Scientist: How does a binder grip a site that combines a greasy helix face, a loop with exposed backbone and an acidic side chain, and a strand open to hydrogen bonding? That is the problem on this bacterial D-xylose 1-dehydrogenase.

The target is: MAVEITSLAGKRILVTGGTTGIGRATVALLAEHGARIVTFGRHQPELQDSLAHALATNPDVEIYGLTADVSTREGVANAFTAVDTHLGGLDVLINNAGLAVGGAQDSSDEEWRRAADTNFQGYIACAREAIHRMKRTGGGHIVFVGSIAAEFNIPGTSVYAATKAGIATYAKTLRKEVMAHNIKVTLVEPGSVGADMQEKSPEEQREAIAKNEMLYAEELADTIAFALTRSARTDITVLRVEPLLQAEQ

The starting nanobody is: ELQLVESGGGLVQAGGSLTVSCAASGRTSSIVFMGWSRQAPGKERELVAGIFNDGSKEYADSVKGRFTISRDNAKNTLYLQMNSLKPEDTAMYYCAARSFESESFVIKFLKRYWGQGTQVTVSG

Backbone model:
Amino acid sequence: MAVEITSLAGKRILVTGGTTGIGRATVALLAEHGARIVTFGRHQPELQDSLAHALATNPDVEIYGLTADVSTREGVANAFTAVDTHLGGLDVLINNAGLAVGGAQDSSDEEWRRAADTNFQGYIACAREAIHRMKRTGGGHIVFVGSIAAEFNIPGTSVYAATKAGIATYAKTLRKEVMAHNIKVTLVEPGSVGADMQEKSPEEQREAIAKNEMLYAEELADTIAFALTRSARTDITVLRVEPLLQAEQ
Amino acid sequence: ELQLVESGGGLVQAGGSLTVSCAASGRTSSIVFMGWSRQAPGKERELVAGIFNDGSKEYADSVKGRFTISRDNAKNTLYLQMNSLKPEDTAMYYCAARSFESESFVIKFLKRYWGQGTQVTVSG
Repeated sequence: MAVEITSLAGKRILVTGGTTGIGRATVALLAEHGARIVTFGRHQPELQDSLAHALATNPDVEIYGLTADVSTREGVANAFTAVDTHLGGLDVLINNAGLAVGGAQDSSDEEWRRAADTNFQGYIACAREAIHRMKRTGGGHIVFVGSIAAEFNIPGTSVYAATKAGIATYAKTLRKEVMAHNIKVTLVEPGSVGADMQEKSPEEQREAIAKNEMLYAEELADTIAFALTRSARTDITVLRVEPLLQAEQ
Repeated sequence: ELQLVESGGGLVQAGGSLTVSCAASGRTSSIVFMGWSRQAPGKERELVAGIFNDGSKEYADSVKGRFTISRDNAKNTLYLQMNSLKPEDTAMYYCAARSFESESFVIKFLKRYWGQGTQVTVSG
């Protein structure tokens, strides 16, 4: 017996932080499956690269990109105006935008505030705007890209880990608040993933991946797509995705 | 503002060859992809060949080895050389372009432009 699945073709999807890393890989995979995409990041060169990459993956892609800062009210408002104008509603939100930040002793006041506003408050702001739209169209799916940092409590990561732990709790609680509106909420917790925010050089990242110590961003995109394509009845609530030889923390 | 004009369609016998072309005019500097799609009566439009700004090319499986896409950047003209034509290739052939455009200071998108089409008919 084949279990019904959800198609991504034609789905109206917002990916926050879709210009680099997991977000960029996810945008490309969603383009391959025929989704209608809005995405944003803070910098024009990375945004244009992501849009060109999506075009190369699917020459028929419908994609809109903007520069916006998820930590600001204006950035969130601009992103959702683009969703309204170009997509006419929203089926899926991928909350992925985030910043690396050092611990409390090593980050400036501006740095930790920006990280909290990006990694935590931005996720909440986007989720609220997504829920409002999904209620009007009878449902949807929100994916939160968290981190294993929420669980590992590593010295030097106090601010970052706190934001990701907050998102994890928020996602789990939010799911119970919105499930009656046919809105699914999935928390994805990646381990070590190759991305621009990594301290390792691109060559060092390739070596770590070859040793099964780090994942490709595309492997996380596959995981997100898997979560999005289950039956309407199936809600994958939490996925932790680590390389086989994830370093103990 | 970007306009696409196809030419070169016509009637050809099975096994024959034909070249269609597409002249782009207006704001061509933002084009990042050009291609050919076709639509036979009662069928969905399908992309048959495309070329990206970096010169890389893509072909539908149904035309690989028989069709060749090329672009003359000096003339802003896209070509499709169709060899070993089959009756199944009978369709209206549309030129398409994808262009990076801005709606405002912050919004970029990939706009699609179509030509009016040129008919290719392959008689058996």

Colleague: Structures and outcomes here are all computed: a prediction, not an assay, settles each comparison. Numbering runs sequentially along each chain, without an antibody scheme.

Initially, the binder's V32, F33, F52, R98 and L110 surround L55 on the target's helix. Its CDR3 backbone pairs with the target's strand at G65 and T67, while its R98 and R112 hold the loop.

Scientist: Take R to Y at position 98, I to T at 107 and R to K at 112. If built, would that variant outbind the starting design, our incumbent?

Colleague: Probably not; it is predicted to fall short. In CDR3, R98 hydrogen-bonds to the backbone of target P59 and V61, R112 forms a salt bridge with target D60, and I107 only grazes the surface. The variant cannot be placed reliably, so a loosened hold on the loop is only an inference.

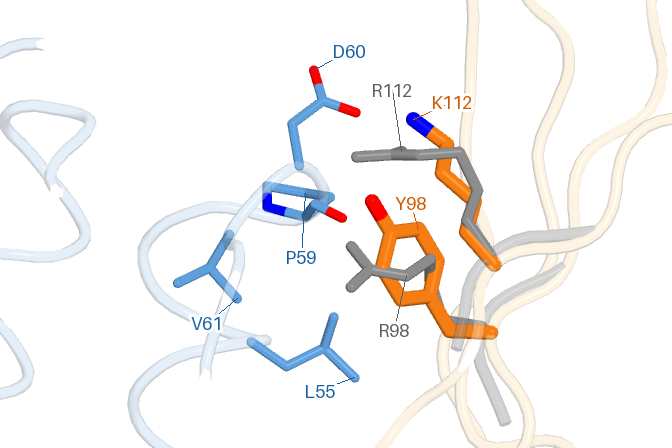
R to Y at position 98 and R to K at 112 are overlaid on the earlier pose, with old side chains gray, new ones orange, and target L55, P59, D60 and V61 blue. Dashes in these pictures mark polar contacts in a single prediction; some don't hold up in repeat predictions, and the text doesn't count them.

Scientist: How would F to Y at both positions 33 and 109 change the interaction?

Colleague: It is expected to weaken it. F33 in CDR1 rests against target L55 and P59, and F109 in CDR3 against target Y64. Each ring gains a hydroxyl, which can be costly to bury, but without a dependable pose the cause stays open.

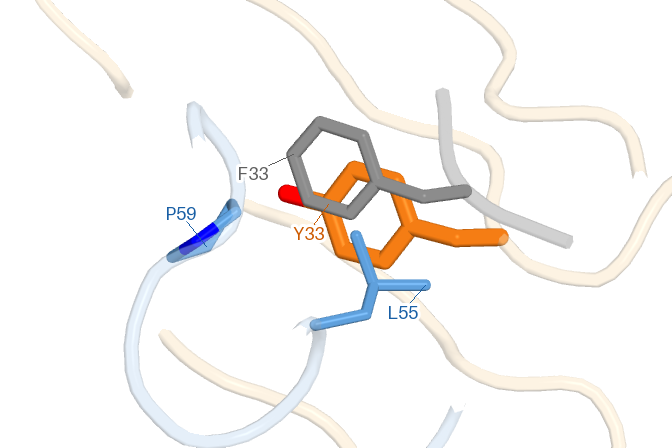
F to Y at position 33 appears beside target L55 and P59.

Scientist: True or false: F to L at position 33 with F to E at 52 binds less tightly than the incumbent.

Colleague: True, as modelled. F52 in CDR2 covers target L55 and A56. The new contacts are uncertain, but putting a charge on that nonpolar patch while shrinking binder residue 33 plausibly spoils the packing.

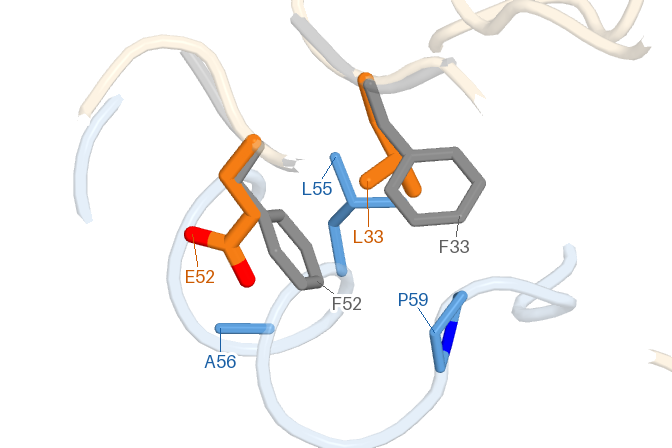
F to E at position 52 and F to L at 33 are overlaid on the earlier pose near target L55, A56 and P59.

Scientist: Tell me plainly whether F to I at position 100 with E to R at 103 helps or harms.

Colleague: It harms predicted binding. In CDR3, F100 lies against target L51 and A52, and E103 hydrogen-bonds to target H86. Reversing the charge could break that bond, and isoleucine might fit the helix poorly, but no trustworthy arrangement emerges.

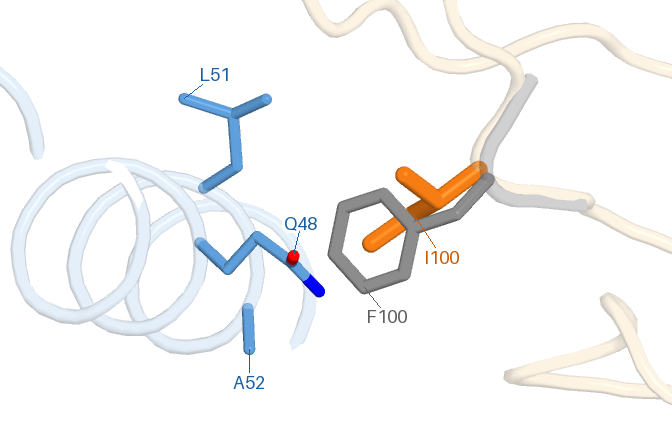
F to I at position 100 is overlaid on the earlier pose near target Q48, L51 and A52.

Scientist: Would F to V at position 33, R to H at 98 and R to K at 112 beat the incumbent?

Colleague: Probably not; the prediction puts it behind. Its placement is unresolved. Valine offers target L55 and P59 less surface, while histidine and lysine may not reproduce arginine's reach and hydrogen bonding at the loop.

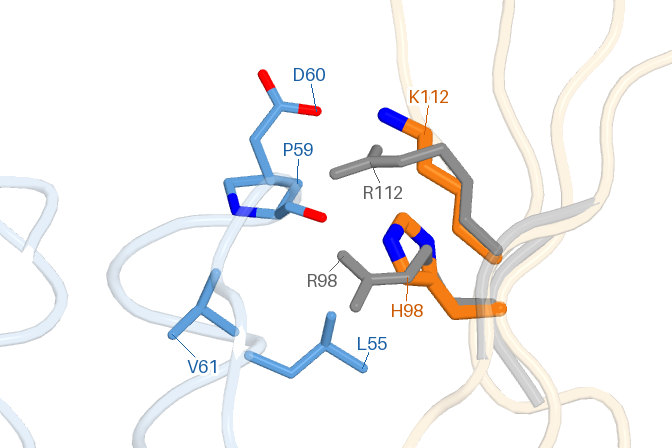
R to H at position 98 and R to K at 112 are overlaid on the earlier pose near target P59, D60 and V61.

Scientist: What would F to P at position 109 with R to V at 112 do to binding?

Colleague: Weaken it, by the prediction. Valine cannot form a salt bridge with target D60. Proline removes the aromatic ring lying on target Y64 and may distort the neighbouring strand pairing, though the new geometry is unknown.

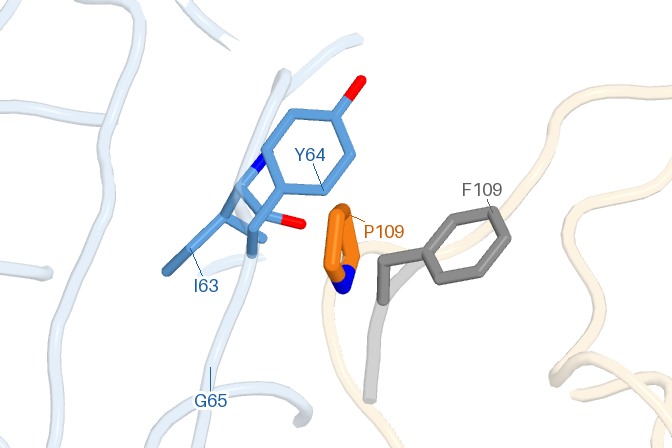
F to P at position 109 is overlaid on the earlier pose near target I63, Y64 and G65.

Scientist: True or false: R to Q at position 98 with F to M at 100 loosens binding.

Colleague: True; computed binding is weaker, so the starting design remains the incumbent. No clear pose emerges. Glutamine can donate hydrogen bonds but may not reach the target's loop, and methionine's effect at the helix cannot be separated from that.

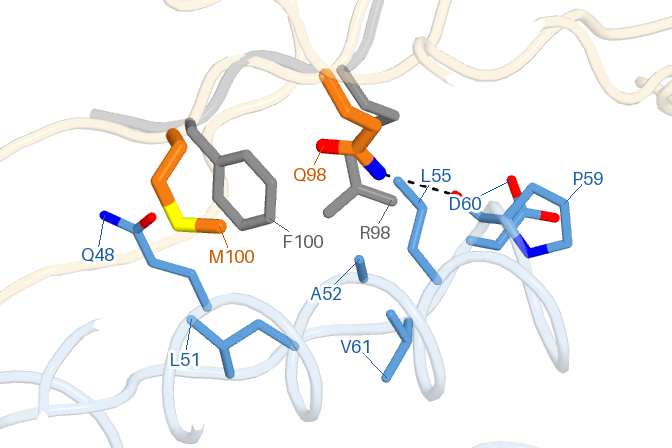
R to Q at position 98 and F to M at 100 appear with target L51, L55, P59 and V61.

Scientist: Does S to R at position 56 with K to W at 108 help or harm?

Colleague: It helps predicted binding, and both mutations carry forward. In CDR2, S56 has no lasting contact, whereas R56 hydrogen-bonds to the backbone of target A56. In CDR3, W108 keeps lysine's backbone bond to target G65 and adds packing against target Q44 and L47. Binder I107 settles onto target Y64 and L66, although binder V106 loses its bond to target T67. Either new side chain could explain the gain.

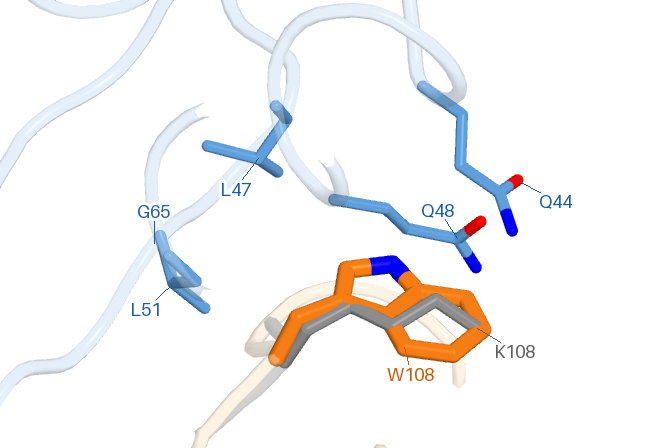
K to W at position 108 appears with target Q44, L47 and G65.

Scientist: Suppose the step is S to D at position 29, F to W at 33 and F to Y at 52. Would that beat the incumbent?

Colleague: Most likely, yes; it is predicted to bind better and becomes the incumbent. Y52 preserves the packing on target L55 and A56 and adds hydrogen bonds to their backbone, a plausible but unisolated benefit. W33 touches target P59 as F33 does, while the binder's framework L47 loses that contact. Neither residue at CDR1 position 29 steadily touches the target.

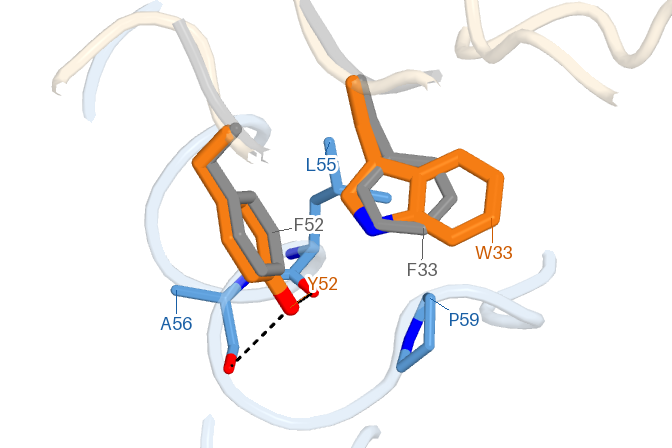
F to Y at position 52 and F to W at 33 appear with target L55, A56 and P59.

Scientist: How would R to D at position 98, F to L at 100 and I to L at 107 change the interaction?

Colleague: It would weaken it greatly, according to the prediction. The incumbent's F100 now meets target Q48 and L51, and its I107 meets target Y64 and H86. The variant has no reliable placement. I suspect the aspartate, which is short and cannot donate hydrogen bonds to the loop's carbonyls.

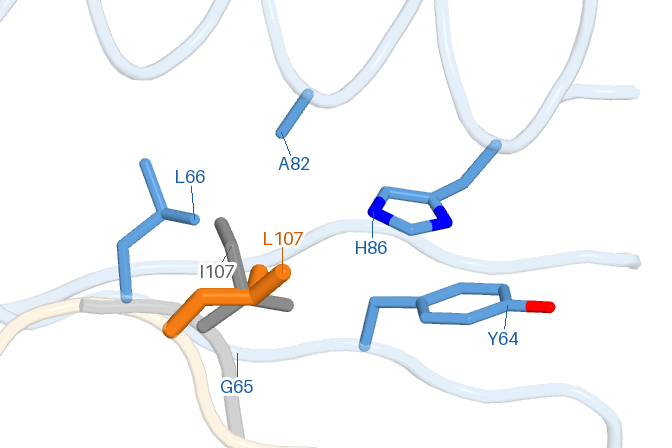
I to L at position 107 appears with target Y64, L66 and H86.

Scientist: True or false: I to V at position 107 with L to D at 110 binds less tightly.

Colleague: True, and by a large predicted margin. L110 in CDR3 nestles among target L51, L55 and I63. Burying a charge there is probably costly, and trimming binder I107 may sacrifice more packing, though the new contacts are undetermined.

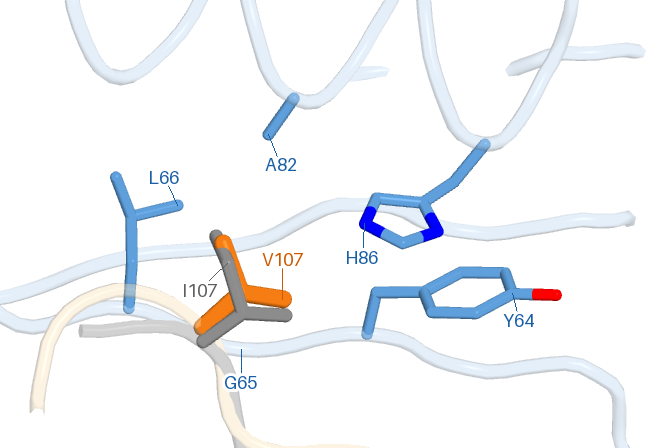
I to V at position 107 appears with target Y64, L66 and H86.

Scientist: Plainly, does R to M at position 98 with F to P at 100 help or harm?

Colleague: It badly harms modelled binding, and the incumbent stays. Methionine cannot replace arginine's hydrogen bonds to the target's loop, and proline may bend CDR3 away from the helix. Both are inferences, since the pose is unsettled.

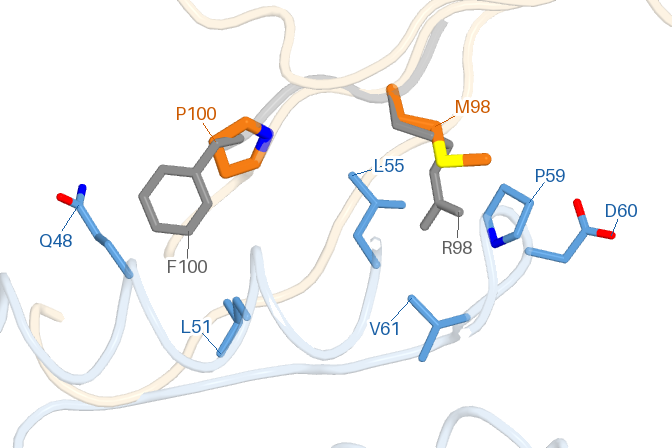
R to M at position 98 and F to P at 100 are overlaid on the earlier pose near target L51, L55, P59 and V61.

Scientist: If built, would V to L at position 32 with F to Y at 109 outbind the incumbent?

Colleague: Most likely; the prediction favors it, and both mutations stay. In CDR1, L32 retains valine's contact with target L55 and also reaches target A52. Y109 still lies on target Y64, and binder W108 gains contact with target L66 and T67. Leucine's extra length may fill a gap. Tyrosine at 109 also appears in an earlier losing pair, so a shared loss need not condemn each member.

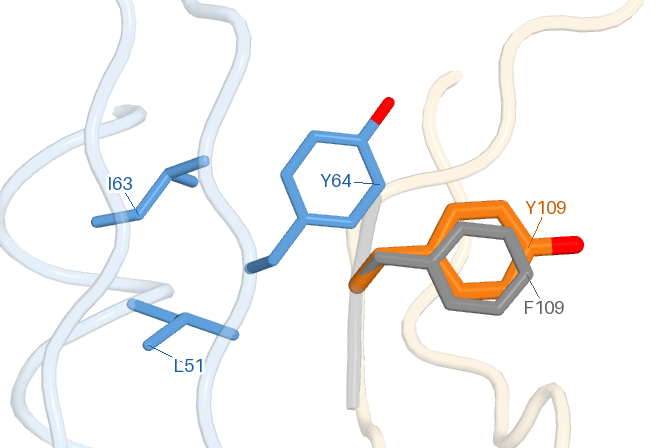
F to Y at position 109 appears with target L51, I63 and Y64.

Scientist: How would R to T at position 98 with R to S at 112 affect binding?

Colleague: It is expected to weaken it sharply. The variant's position is uncertain, but both side chains seem too short to replace the bonds to target P59 and V61, and neither offers a charge to target D60.

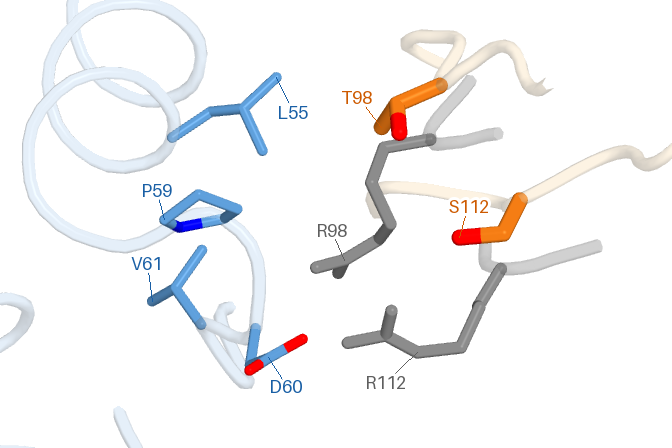
R to T at position 98 and R to S at 112 appear with target P59, D60 and V61.

Scientist: True or false: L to V at position 32 with I to T at 107 binds less tightly than the incumbent.

Colleague: True; much less tightly, as computed. V32 keeps target L55 but loses target A52. Where I107 presses against target Y64 and H86, T107 only brushes target G65, L66 and H86. Binder W108 also loses target L66. The lost packing apparently outweighs a restored backbone bond between binder V106 and target T67.

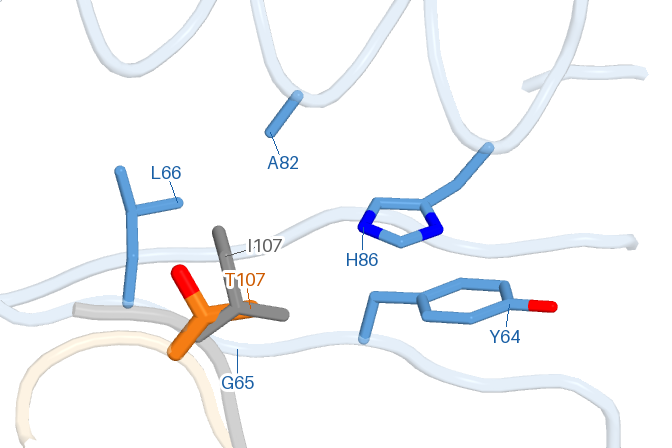
I to T at position 107 appears with target Y64, G65, L66 and H86.

Scientist: Does F to L at position 100 with F to A at 105 help or harm?

Colleague: It helps, by the prediction, and both mutations are kept. L100 touches target Q48 and L51 just as F100 does, and CDR3 position 105 makes no stable contact either way. Binder V106 regains its bond to target T67, while binder I107 and W108 lose packing on target Y64 and L66, respectively. These contacts don't clearly explain the gain.

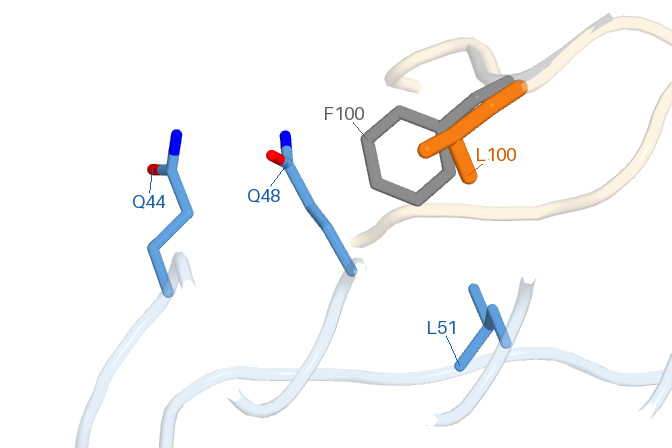
F to L at position 100 appears with target Q44, Q48 and L51.

Scientist: Which design comes out best overall?

Colleague: The one from that step, with a confidently modelled interface and far better predicted binding than the start. It carries D29, L32, W33, Y52, R56, L100, A105, W108 and Y109.

Its sequence is: ELQLVESGGGLVQAGGSLTVSCAASGRTDSILWMGWSRQAPGKERELVAGIYNDGRKEYADSVKGRFTISRDNAKNTLYLQMNSLKPEDTAMYYCAARSLESESAVIWYLKRYWGQGTQVTVSG

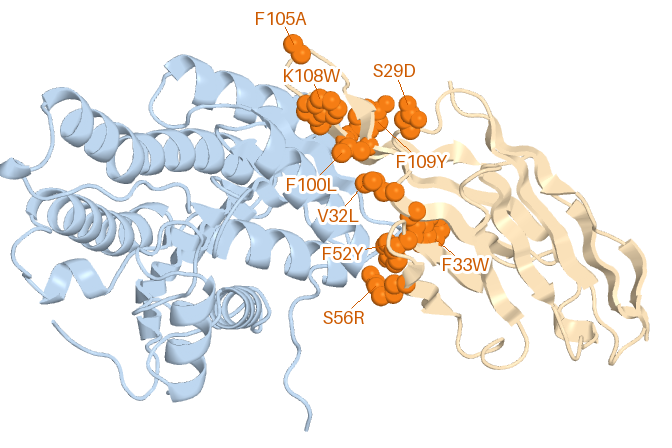
The whole final complex shows the target in pale blue, the binder in pale orange, and side chains that differ from the start as orange spheres.

Scientist: So what does this target want from a binder?

Colleague: The predictions favor nonpolar cover for its helix from binder L32, L100 and L110, with a broad ring at 108. They favor aromatics at binder positions 33 and 109, against target P59 and Y64, and hydrogen-bond donors at 52 and 56 that reach the helix's backbone.

They also favor keeping the binder's R98 for the loop's backbone, R112 for target D60, E103 for target H86, and the CDR3 backbone pairing along the strand. Every step replacing R98, R112 or I107 loses, though always alongside another mutation, so these preferences are inferred from combinations. The changes they suggest avoiding are shortening those arginines, putting acids into the hydrophobic patch, and introducing proline where CDR3 meets the target.